The target is a DUF4864 domain-containing protein from Alphaproteobacteria.

Target sequence: MRVFLLTLVVVFAATSAKADNSLPETETAAIRTVIQDQLDAFNRDDGVRAFSHASPDIQGIFQTVEVFMTMVRSGYQPVYRSARHEFGQLHVVDGEPIQEVYVTGQDGMAALAVYTMQQQPDGTWKINGCSLYPVPDVSV

Starting minibinder: EKTLEELFEEFRKEVEELSKELPEMKETFQLNFEGVENVYKELESSDMSEEEKRKVLEAALKFKRRLFSKIRKRAKR

Every structure and outcome described here is computed, and none comes from a measurement.

## Mutant 1: R66Y

With R66Y in binder helix 3, computed binding goes down relative to the starting design, which remains the reference. The arginine hydrogen-bonds to both the backbone and the side chain of target N128. Tyrosine still bonds to N128 but loses the backbone contact, perhaps because a rigid ring with a hydroxyl cannot match the flexibility and multiple donors of arginine.

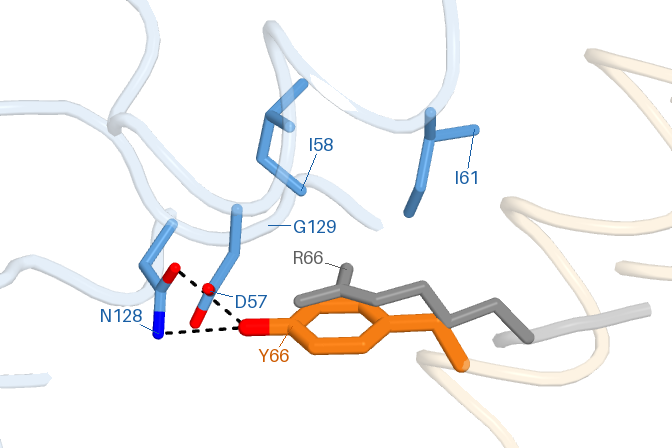
R66Y near target D57, I58, I61, N128 and G129, with the old side chain in gray, the new one in orange and target residues in blue. The close-ups each come from a single predicted structure, whose polar contacts are dashed; a bond that most other predictions lack is treated as absent in the text.

## Mutant 2: F63V

F63V, in helix 3, leaves predicted binding about level and is not kept. Phenylalanine lies against target I58, F62, M71, Y76 and G129, whereas the smaller valine reaches only I61 and F62. Polar links to target N128 and E96 also disappear, while binder V56 gains target M71. The contacts do not explain why these losses cost so little.

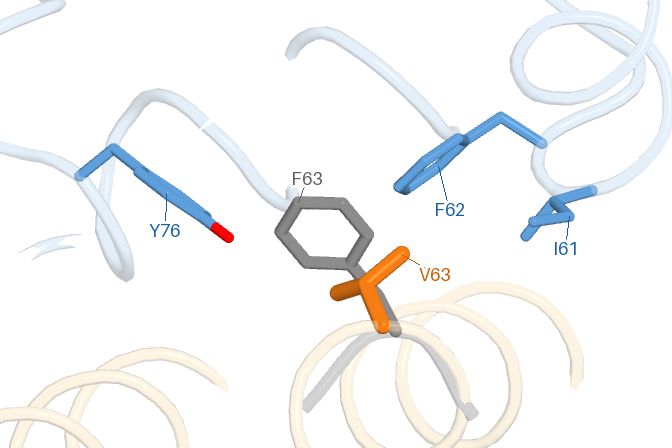
F63V beside target I61, F62 and Y76, with the old binder laid onto the new pose.

## Mutant 3: A60P

The helix 3 mutation A60P comes out behind in the prediction and is dropped. Alanine only grazes target F62 and M71. Proline sits more firmly against M71, but packing elsewhere on target T70 and S74 is lost. Proline lacks the amide hydrogen that helical bonding needs, so strain in the helix may outweigh the closer fit.

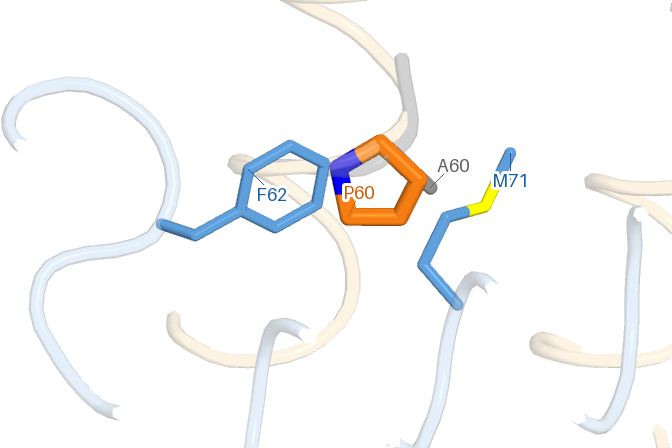
A60P with target F62 and M71.

## Mutant 4: A59I

Computed binding hardly moves with A59I in helix 3, and the reference stands. Isoleucine rests on target I61 and F62, as alanine does, but the pose shifts. Binder K55 gains a hydrogen bond to target Q63, while binder V39 and F63 part from target M71 and Y76, respectively. The extra bulk seems to be accommodated by trading contacts.

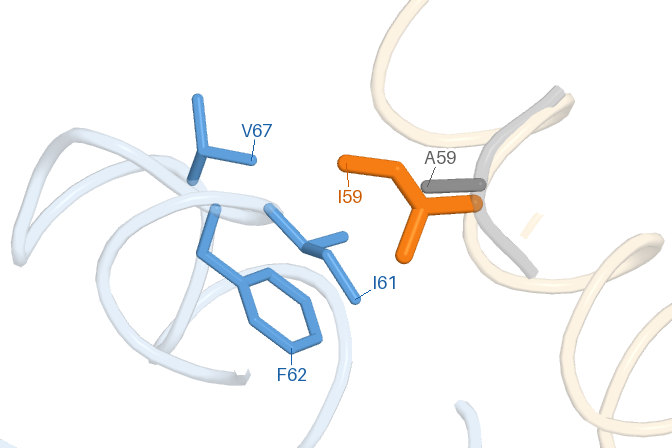
A59I near target I61, F62 and V67, with the old binder superposed on the new pose.

## Mutant 5: N32I

The modelled interface deteriorates sharply with N32I in helix 2, so asparagine stays. Its amide hydrogen-bonds to the backbone of L132, in a target strand. Isoleucine has no polar group to offer and finds no stable contact, and the neighbouring binder residues T28 and L31 lose their packing on target Y133 and L132, respectively. The asparagine may help hold helix 2 against this strand.

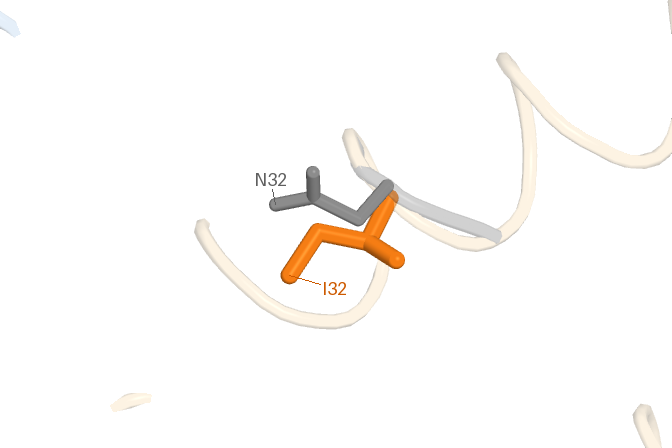
N32I with the old binder laid onto the new pose and no target residue near enough to draw.

## Mutant 6: N32Y and V39H

Together, N32Y and V39H in helix 2 come out far behind in the prediction and are discarded. Tyrosine merely brushes target S131 and L132, without the backbone hydrogen bond. Histidine gives up valine's contact with target M71 and hydrogen-bonds to target S74, which loses its bond to binder E42. The previous mutant makes the loss of asparagine a likely cause, although the share of V39H is not isolated.

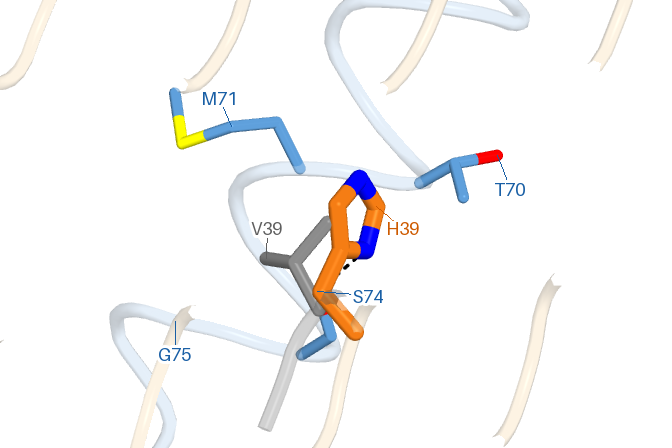
V39H with target T70, M71, S74 and G75.

## Mutant 7: L31A and V56I

Pairing L31A in helix 2 with V56I in helix 3 makes no appreciable difference to computed binding, and neither is retained. Leucine spans target L132, Y133 and P134, while alanine reaches only Y133. Isoleucine keeps valine's place on target V67 and T70.

The pose shifts, and binder N32 loses its bond to the target L132 backbone. That bond can evidently go without a large penalty, so its loss alone may not explain mutants 5 and 6. A poor fit of isoleucine or tyrosine could also contribute.

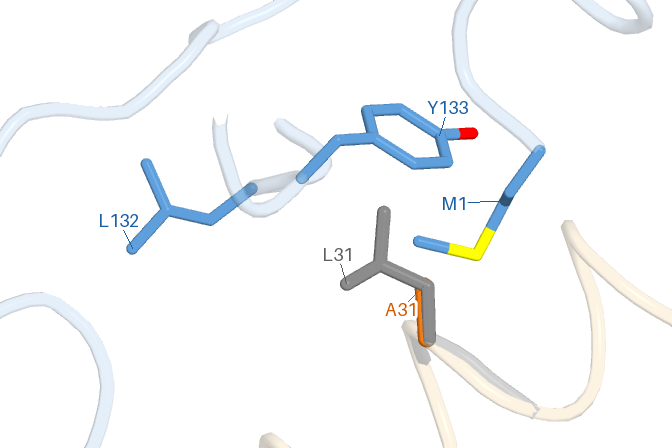
L31A near target M1, L132 and Y133, with the old binder overlaid on the new pose.

## Mutant 8: R77H

R77H, at the binder's C-terminus, draws level with the reference in the prediction and is not adopted. The shorter, mostly uncharged histidine loses arginine's salt bridge to target D94 and has no lasting partner. Binder R74 meanwhile pairs with target E96, so one charge pair may be standing in for another.

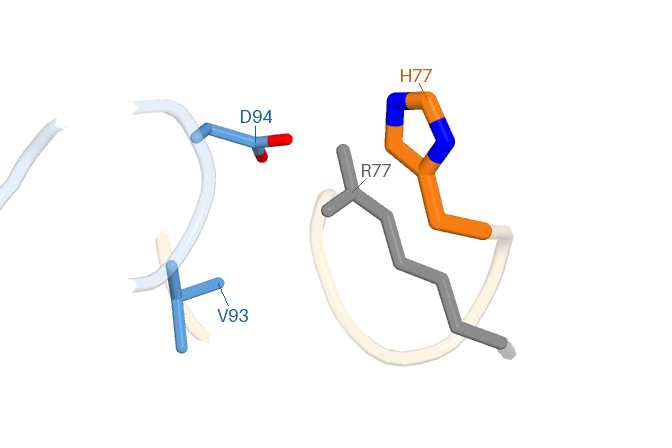
R77H beside target V93 and D94.

## Mutant 9: L67M

With L67M in helix 3, the modelled interface improves, and this mutant becomes the reference. Leucine lies across target strand residues G129, C130 and S131, whereas methionine rests on S131 alone in this model. Binder E42 also loses its polar links to target R73 and S74. An unbranched, flexible chain may settle more easily against the strand, but the contacts themselves do not account for the gain.

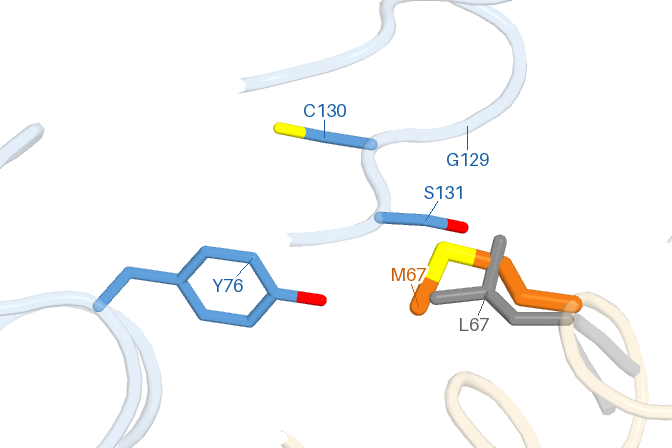
L67M with target Y76, G129, C130 and S131.

## Mutant 10: M67R

Changing the same position again, M67R leaves computed binding essentially unchanged, and methionine is kept. Arginine lies along target G129 and C130 and hydrogen-bonds to target T116. Like methionine, it has a long, pliable stem, which suggests that shape matters more here than the absence of charge.

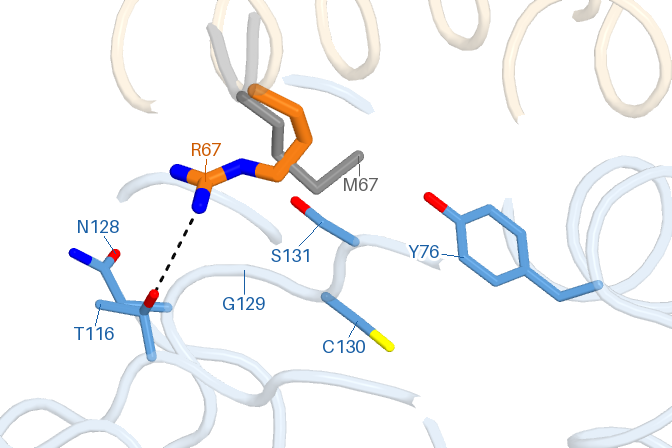
M67R among target Y76, T116, N128, G129, C130 and S131.

## Mutant 11: K70F and I71Y

Computed binding goes down when K70F and I71Y are combined in helix 3, and both are set aside. Lysine forms a salt bridge with target E96, while phenylalanine only skims target T116. Tyrosine settles on target S131 and Y133, where isoleucine has just a marginal contact with Y133. The lost charge pair may outweigh the added packing, but the two effects cannot be separated.

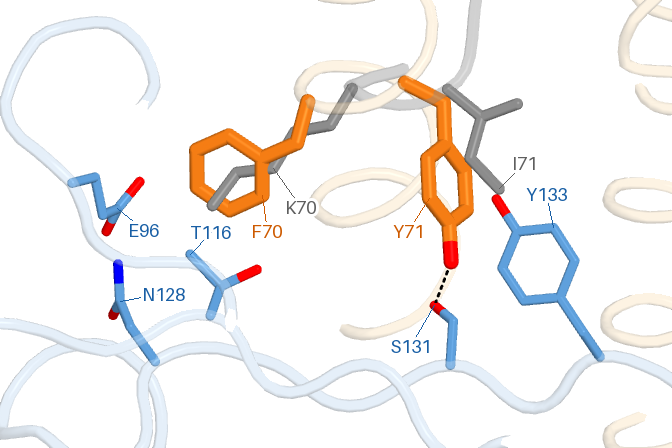
K70F and I71Y with target E96, T116, N128, S131 and Y133.

## Mutant 12: M48F and K64Q

M48F in a binder loop and K64Q in helix 3 come out ahead in the prediction, joining L67M in a new reference. Phenylalanine lightly touches target E66 and T70, where methionine has no steady contact. Glutamine preserves lysine's hydrogen bond to target Y76, without the charge or the packing on that residue.

Elsewhere, binder R66 exchanges its polar links to target D57 and N128 for packing on target I61, and binder R74 comes to rest on target I98. The gain could stem from either mutation or from both, possibly through these rearrangements.

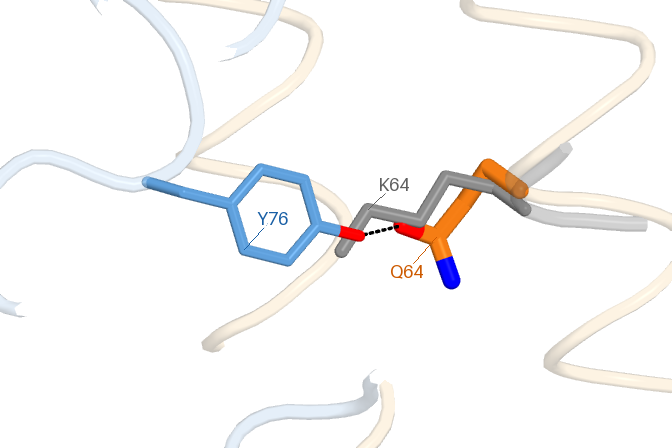
K64Q beside target Y76.

## Mutant 13: F48Y

The loop mutation F48Y has little effect on predicted binding, so phenylalanine stays. Both rings sit at the fringe of target E66 and T70, and tyrosine also approaches target R73. The added hydroxyl makes no hydrogen bond to the target, which fits a peripheral site that accepts either ring.

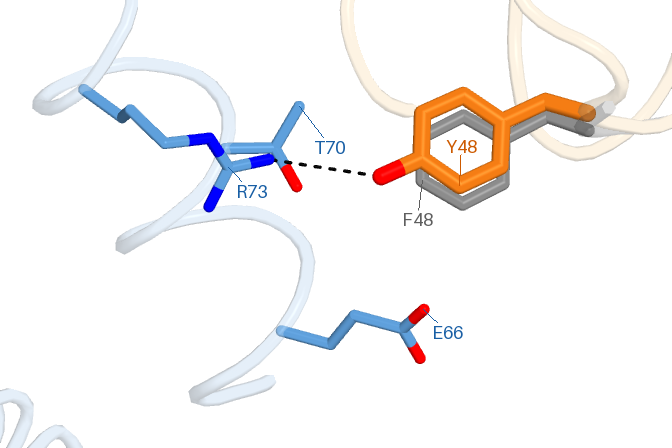
F48Y near target E66, T70 and R73.

## Mutant 14: R66P

R66P in helix 3 sends computed binding steeply down and is rejected. In the current reference, arginine leans on target I61, whereas proline has no consistent target contact. Binder E42 also slips off target S74, although binder M67 gains target S131. As with A60P, disturbance of the helix is a plausible cause, here compounded by the lost side-chain contact.

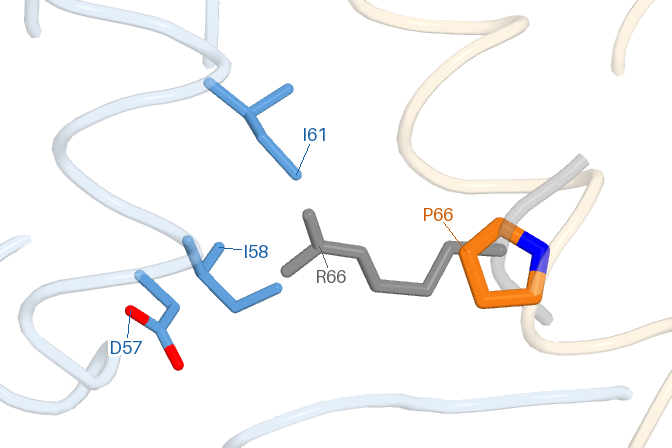
R66P with target D57, I58 and I61.

## Mutant 15: E27R

The modelled interface holds steady under E27R in helix 2, and the mutation is not carried forward. Glutamate is only in glancing contact with target P134 in this reference, while arginine packs against it. Neither forms a salt bridge with the target, which may be why reversing the charge matters so little.

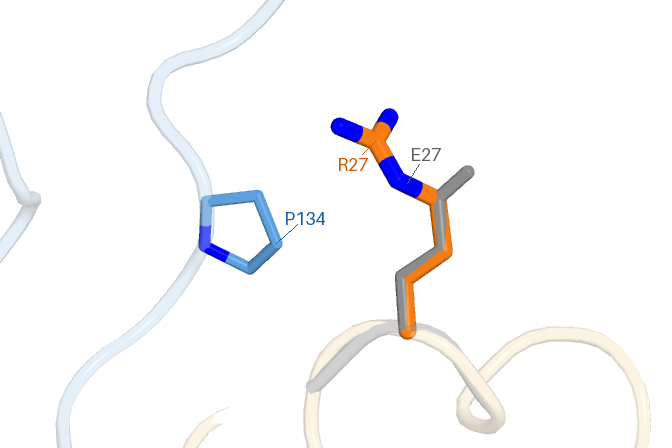
E27R beside target P134.

## Mutant 16: K70R

K70R in helix 3 comes out about even in the prediction, leaving the reference in place. Arginine gives up lysine's salt bridge to target E96, lying instead on target T116 and hydrogen-bonding to the target N128 backbone. Binder R74 gains a hydrogen bond to T116. These contacts appear to offset the lost charge pair.

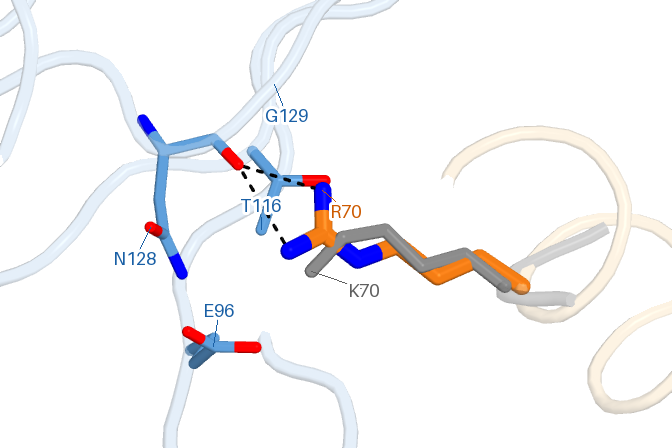
K70R with target E96, T116, N128 and G129.

## The resulting design

The best design overall is mutant 12, which carries M48F, K64Q and L67M. It comes out ahead of the starting design in the prediction, and its interface is modelled with confidence.

Final sequence: EKTLEELFEEFRKEVEELSKELPEMKETFQLNFEGVENVYKELESSDFSEEEKRKVLEAALKFQRRMFSKIRKRAKR

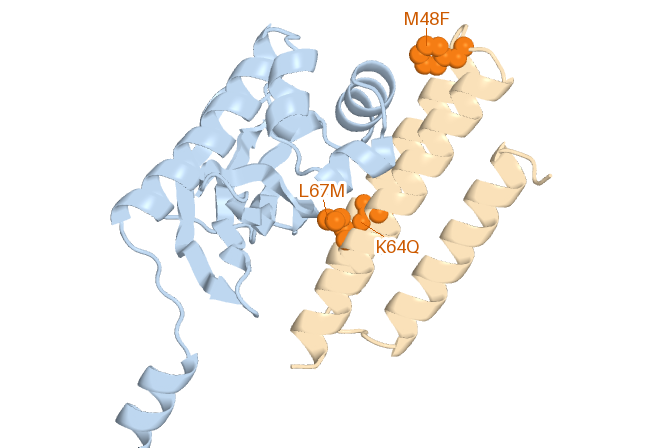
The final complex, with the target in pale blue, the binder in pale orange and the side chains changed by M48F, K64Q and L67M as orange spheres.

Along the target strand from G129 to Y133, the predictions favor asparagine at binder position 32, within hydrogen-bonding reach of the L132 backbone. They also favor a long, flexible side chain at binder position 67, where methionine improves on leucine and arginine does about as well as methionine.

Against the target's helices, nonpolar binder residues V39, V56, A59 and F63 cover a patch that includes I61, F62, V67 and M71. Size appears negotiable here, since isoleucine at 59 and valine at 63 are each tolerated. The models prefer glutamine at 64, bonded to target Y76, in combination with an aromatic ring at 48.

Basic binder residues K70, K73 and R77 meet target E96 and D94, although the salt bridges at 70 and 77 can each be traded for other polar contacts. The predictions argue against proline at 60 or 66 in helix 3, tyrosine at 66, isoleucine at 32, and the pairings of N32Y with V39H and K70F with I71Y.